Nanobody mutations against a Strongyloidea triacylglycerol lipase

Target, triacylglycerol lipase from Strongyloidea: MLPSFALFSLLTFAGADFSPSFNAFLAGTYGKAFADRMARRDIGGHGSFGGGDHQEGFRTSCTTSRNIGARHHKHSRENGWKESEVYATTYGDGGKTPAPLVDMKCDYVKQVRWLIQAVAEFTKRRVDVIGYSMGSPVARKAILGGRCVDTGEALGPRLTALIDTFVSVAGANHGSFLCLVPFPGACNLINGLSCHSQFILNINKRQRYEGLHIYSIYSPQDDKVGHRNACGELTSSIAGSDQEFQVKMPK

Starting nanobody, numbered sequentially along the chain: QVQLQESGGGLVQAGGSLRLSCTVSGRTDGTIYMGWFRQAAGKGREFVAAMFVKDGETYHTDSVKGRFTISKDSAKNTMYLQMNSLKPEDTAVYYCAHLRVDYDSDNSEATVNWGQGTQVTVSS

Modelled complex:
């Protein structure tokens, strides 16, 4: 049987927020300050969204993005996604930091890690995780656990048992072709998208930790992370994945 | 196959202005970004400004924000760096960089090309 795919779940609702039931769960379980932090109310319309009381019996998707906008909200709803099936959070500042200066901070990894854990606890199910672009390596690190490469902070044990299906979409799993030039933030050697960064090396040292089922979807025409990195590796490949899908996309 | 021709460097007094140009010849399809980097004597090459072609977004390093502006003239295949309120610490060799992907190749090969560099000297 074909698996049900919960792909492309990017939504910024007017007044972006989680559902009332998920917010109540977060506040009741972890306190109001934590619930506010997870909802990313600090960045307004680019904040977190999704969830519900719905118990549909299988798929719950977590997605992460550096910059969730109103256009992504409209696109998701136009493609028929239900809010109860999708949980989304924004790591970082909602796009204020220019792309050449963005790196993969411990705080971003923690944000994604907390969301995965909270959604799994709330729904009592394994979750599907969808990582888009830089959100893919960030989510992979969140699942892998261990220690943050930039701060040395402990993240905790692997979350592999909480993940049903991991899908990387145009993921920067081996960095970005942008690092053919030395952008100081995005291409730094600690937590940047250089193929030599400690972050990229760390997430690729081990296989199969991302979930029960692991997929990568990418295009040779990708103009954000590119097809191959400066080291000649496929940017979006995940070693040990169950299947990788190369698709053609208009430029 | 891509060649970059820089121009506009020179000697200028502090507070003055210069406009650098970078003209791209050869294959221009598949261009991802163009940008400027600089290298002062005894230092590594540092990012100054970039423009991403698809969405036209531009980025500038903090030390030049408000003083330098990157722009393009698509009809001439030329990128500019307008440098205003120049300071002695802006003295460096300025390099144009161009990232292109050959989508016709089997591996969608990405290539970065650098110009020869143009000297900017700001006297106090």

Every structure described here, and every gain, loss or lack of change, is a computational estimate rather than a measurement.

1. Y33L shrinks a CDR1 tyrosine that lies against target L178, V181 and F183. Computed binding goes up, and the mutant becomes the working design. Leucine keeps only F183; meanwhile binder L99 gains target L180, and binder V112 and W114 lose target V181. A smaller nonpolar residue may let the nanobody settle better on this hydrophobic patch.

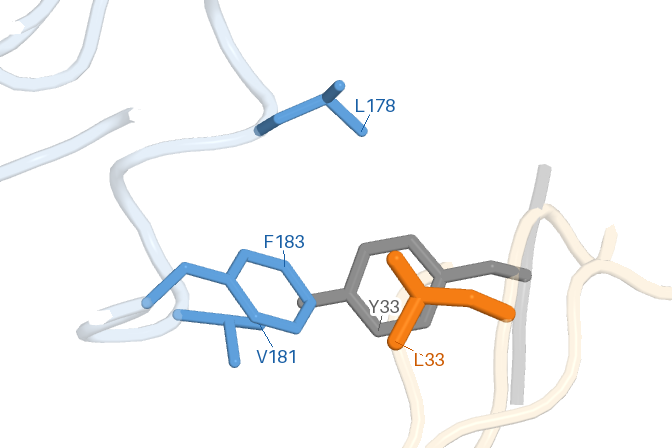
Y33L beside target L178, V181 and F183, with the old side chain gray, the new one orange and target residues blue. In every panel, a dashed line is a polar contact in that particular model; some don't hold up in repeat predictions, and the text doesn't count them.

2. V101L lengthens a CDR3 valine that touches target F177. The mutation is predicted to be neutral, so valine stays. Leucine retains F177 and reaches target D223, but a nonpolar contact with this charged residue apparently adds little.

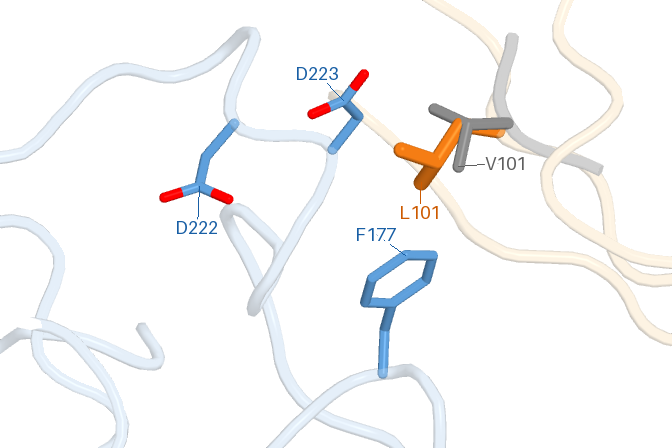
V101L with target F177, D222 and D223.

3. In CDR2, F52I replaces a ring resting on target P100 and L178. The modelled interaction gets weaker, and F52 is kept. Isoleucine makes no lasting target contact, which suggests that the ring's reach and flat face are needed here.

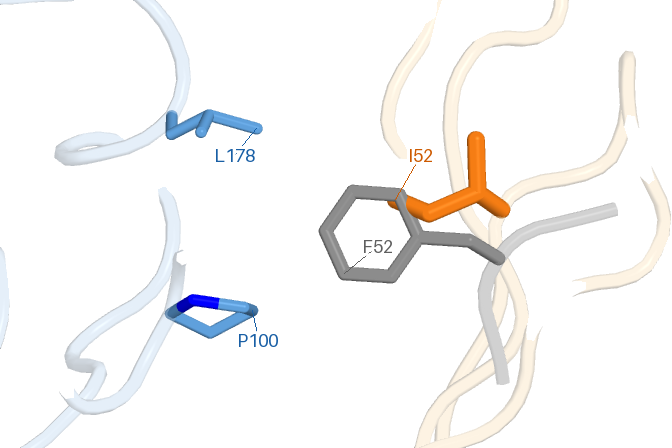
F52I with target P100 and L178.

4. I32T puts a hydroxyl into CDR1, where isoleucine contacts target F177 and D223. By the model, this mutant is less likely to bind, and it is set aside. Threonine holds F177 but loses D223; both its smaller size and its polarity could contribute.

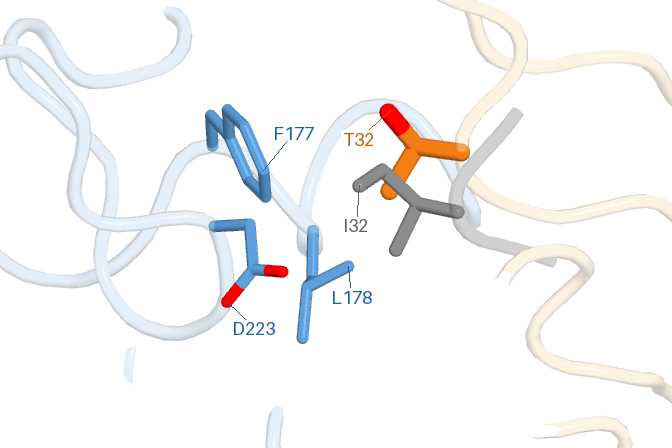
I32T near target F177, L178 and D223.

5. N107G removes a CDR3 side chain that only grazes target H227 and R228 in the working design. Computed binding is about unchanged, and N107 stays. Glycine grazes the same pair, while binder S108 loses its hydrogen bond to the backbone of target P220. Neither the asparagine nor that bond seems essential.

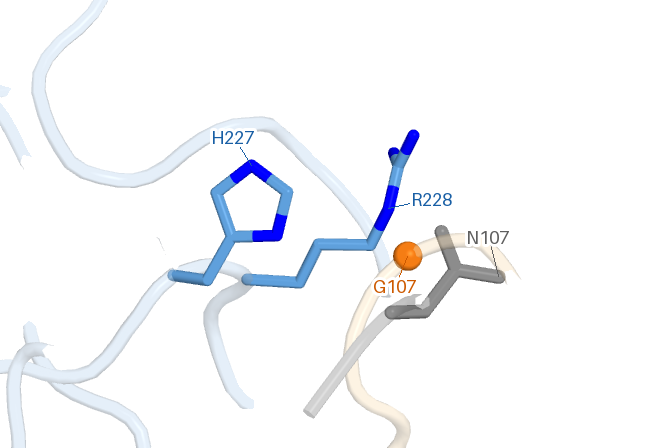
N107G beside target H227 and R228.

6. A110F adds a ring to a CDR3 alanine that sits against target F177. It is predicted to be strongly deleterious and is dropped. The nanobody can no longer be placed reliably, so there are no new contacts to interpret. Perhaps the space that holds a methyl group cannot take phenylalanine.

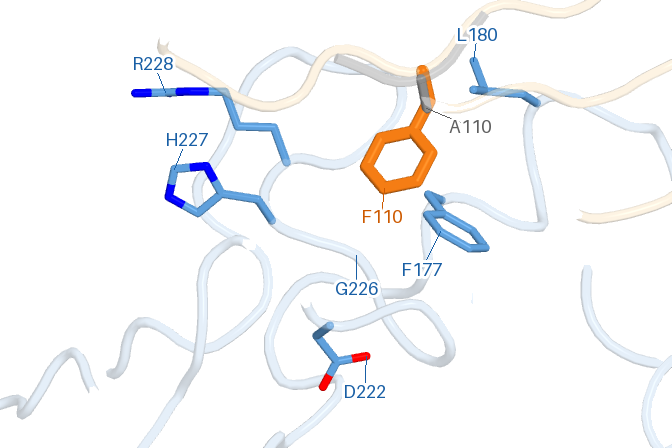
A110F among target residues including F177, L180, H227 and R228.

7. S108A strips the hydroxyl from a CDR3 serine that hydrogen-bonds to the backbone of target P220 and touches target H227. The modelled interaction holds steady, leaving the working design as it is. Alanine keeps H227 and loses the bond. Such bonds can be worth little on balance, since water can satisfy the same groups.

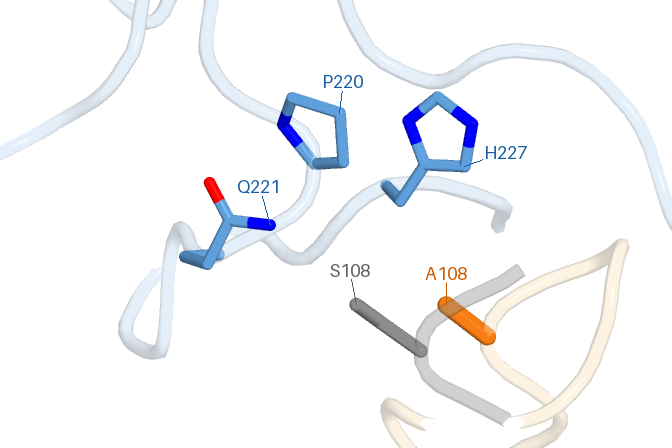
S108A with target P220, Q221 and H227.

8. V112T swaps a methyl for a hydroxyl on a CDR3 valine next to target L180. Computed binding goes down, so valine is retained. Threonine still touches L180, and the contacts alone do not explain the drop. As the two side chains are similar in shape, the likely cost is placing a polar group against leucine.

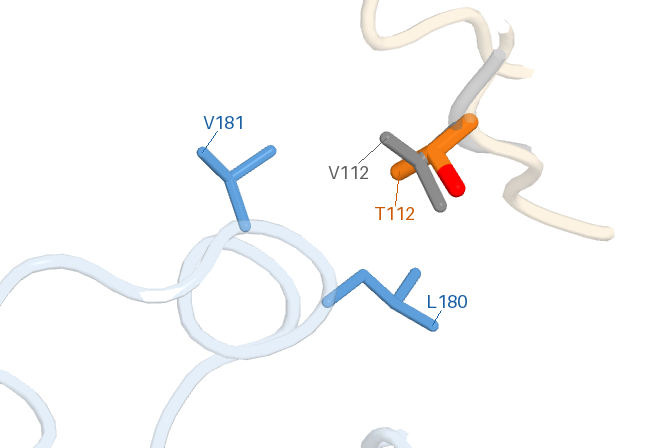
V112T near target L180 and V181.

9. L99F enlarges a CDR3 leucine lying on target L178 and L180. The mutant is far less likely to bind, by the model, and is discarded. The ring keeps both contacts and adds target F177 and V181, but binder S108 loses its bond to target P220, and binder A110 leaves F177. The extra bulk probably displaces the rest of the loop, so more contacts need not mean a better fit.

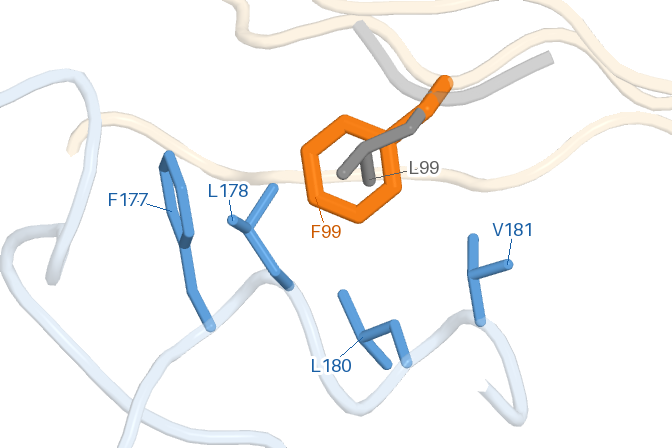
L99F with target F177, L178, L180 and V181.

10. I32L moves the branch point of the CDR1 isoleucine that meets target F177 and D223. The modelled interaction weakens, and I32 remains. Like threonine, leucine keeps only F177. Because leucine matches isoleucine in size and is also nonpolar, shape appears to matter here.

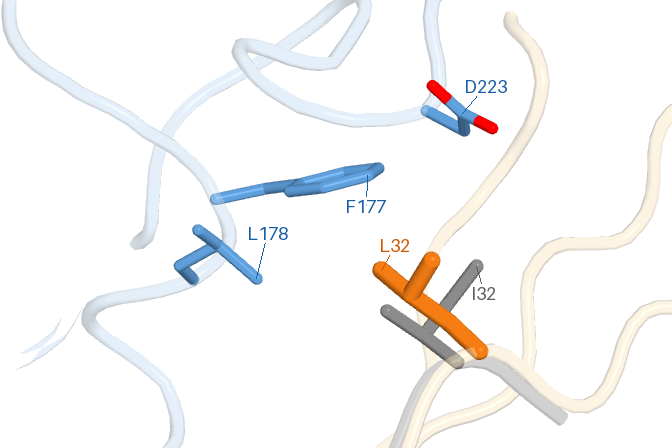
I32L near target F177, L178 and D223.

11. T111Y puts a large aromatic residue in place of a CDR3 threonine that just brushes target L180. Computed binding falls sharply, and the mutation is not kept. No dependable binding geometry emerges, leaving the cause uncertain. Threonine may support the loop's shape, or tyrosine may simply not fit.

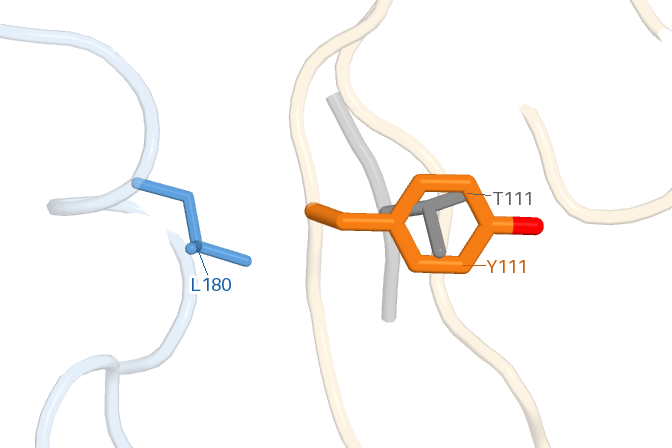
T111Y, laid onto the earlier design's pose, beside target L180.

12. Y59F removes the hydroxyl from a CDR2 tyrosine resting on target P98 and P100. The mutation is predicted to be beneficial and joins Y33L in the working design. Phenylalanine keeps both prolines and gains target L101 and F183. Without its polar tip, the ring can presumably sit deeper among these nonpolar residues.

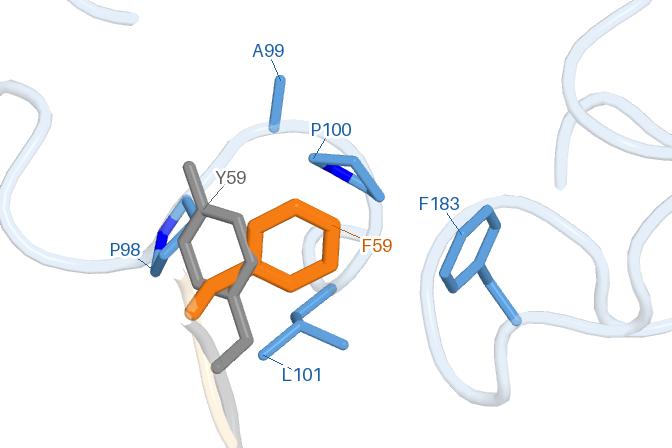
Y59F with target P98, A99, P100, L101 and F183.

13. I32V/F59Y/N107G/A110P alters all three CDRs. Beforehand, binder I32 touches target F177 and D223, and binder F59 touches target P98, P100, L101 and F183. Binder N107 now hydrogen-bonds to target R228, and binder A110 meets F177. The combination lowers computed binding and is not adopted. V32 loses D223, Y59 loses L101 and F183, and the binder's framework F37 also loses F183. G107 bonds through its backbone to target H227 and R228, while P110 adds target L180 and R228. The losses at 32 and 59 echo earlier mutants and may outweigh the CDR3 gains, though no single mutation is isolated.

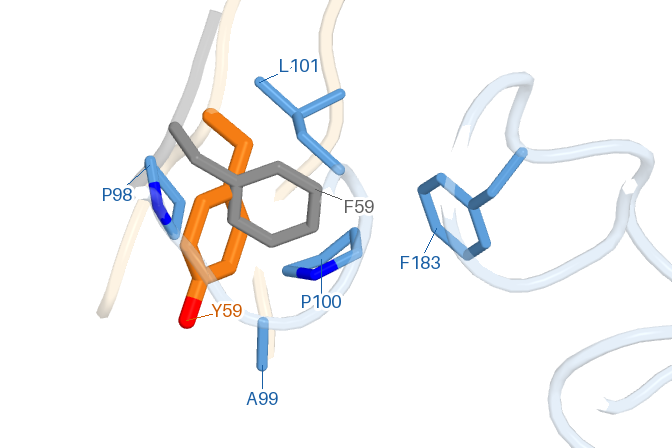
F59Y with target P98, A99, P100, L101 and F183.

14. E57S/N107G/S108N/A110P combines one CDR2 mutation with three in CDR3. Binder E57 hardly reaches target P98, N107 hydrogen-bonds to target R228, S108 at this stage touches only target H227, and A110 lies on target F177. The modelled interaction gets stronger, and all four mutations enter the working design. S57 has no persistent contact, and G107 bonds to R228 through its backbone. N108 hydrogen-bonds to H227 and the backbone of target P220, while P110 spans target F177, L180 and R228. Proline may stiffen the loop while asparagine anchors it, but the credit belongs to the set.

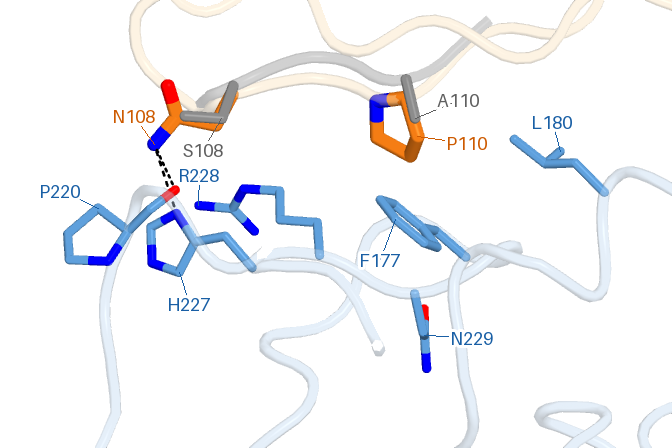
A110P and S108N among target F177, L180, P220, H227, R228 and N229.

15. N108T shortens the CDR3 residue that hydrogen-bonds to target H227 and the backbone of target P220. By the model, the mutant is about as likely to bind, so N108 stays. Threonine keeps only the bond to H227, again suggesting that the P220 bond is dispensable.

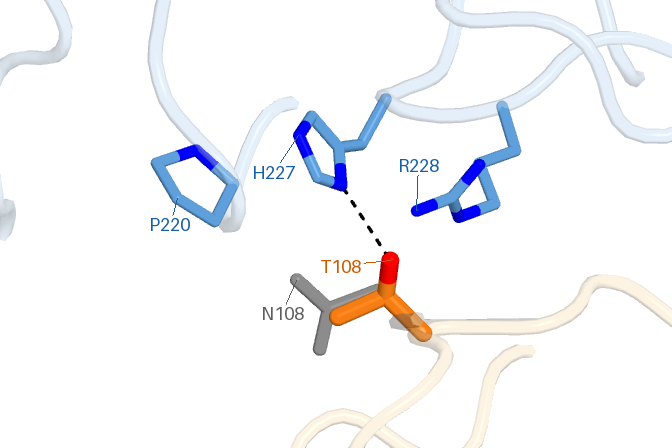
N108T with target P220, H227 and R228.

16. G107N restores asparagine where the CDR3 glycine's backbone bonds to target R228. The effect is predicted to be neutral, and glycine is retained. Asparagine preserves that bond and adds side-chain hydrogen bonding and packing with R228, perhaps offset by the cost of ordering and desolvating the amide. Glycine is therefore unlikely to explain the gain in mutant 14.

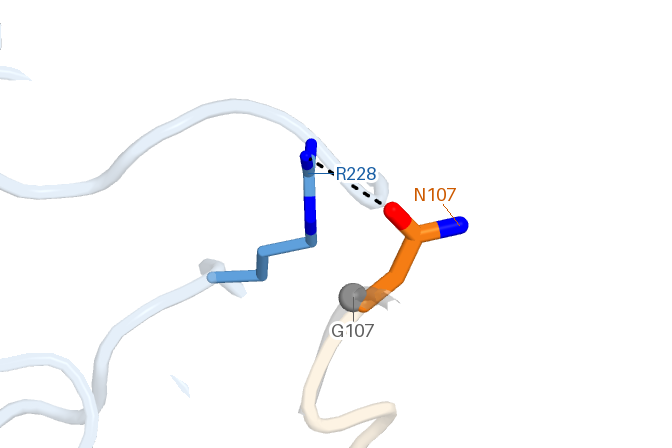
G107N beside target R228.

17. L99I reshapes the CDR3 leucine, which now contacts target F177, L178 and L180. Computed binding stays about level, and L99 remains. Isoleucine trades F177 for target V181, which binder W114 also regains. A nonpolar residue of equal size seems to fit where the larger phenylalanine does not.

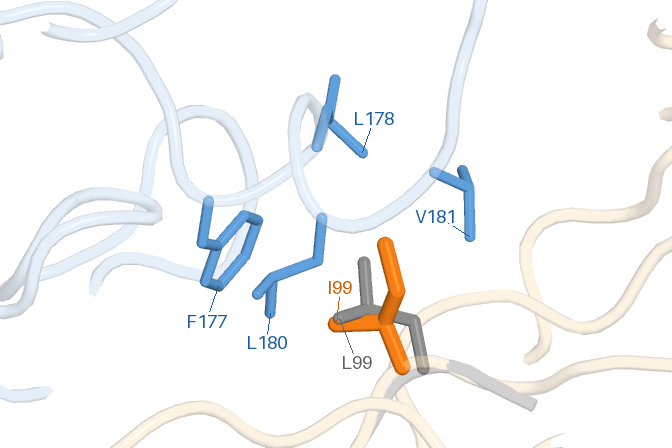
L99I with target F177, L178, L180 and V181.

The best design overall is mutant 14, which carries Y33L/E57S/Y59F/N107G/S108N/A110P. Its interface is predicted with confidence, and by the model it is far more likely to bind than the starting nanobody.

Final sequence: QVQLQESGGGLVQAGGSLRLSCTVSGRTDGTILMGWFRQAAGKGREFVAAMFVKDGSTFHTDSVKGRFTISKDSAKNTMYLQMNSLKPEDTAVYYCAHLRVDYDSDGNEPTVNWGQGTQVTVSS

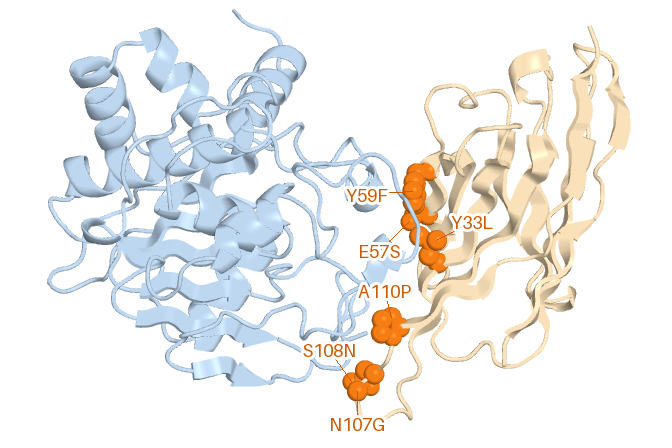
The whole final complex, with the target pale blue, the binder pale orange and side chains that differ from the start as orange spheres.

Against this target, the predictions favor closely fitted nonpolar side chains over target P98 to L101 and F177 to P184. On the binder, that means isoleucine at 32, leucine rather than tyrosine at 33, phenylalanine at 52 and 59, leucine or isoleucine at 99, and valine rather than threonine at 112. Framework F37, F47 and W114, all untested, complete this surface.

At the polar edge, the modelled binder forms salt bridges from K54 to target D223 and from E109 to target R228, also untested. Binder P110 is favored as part of a combination, while positions 107 and 108 accept several small residues, and extra hydrogen bonds there bring little predicted benefit. The predictions argue against bulky aromatics at binder positions 99, 110 and 111, hydroxyl groups at 32, 59 and 112, and losing the ring at 52.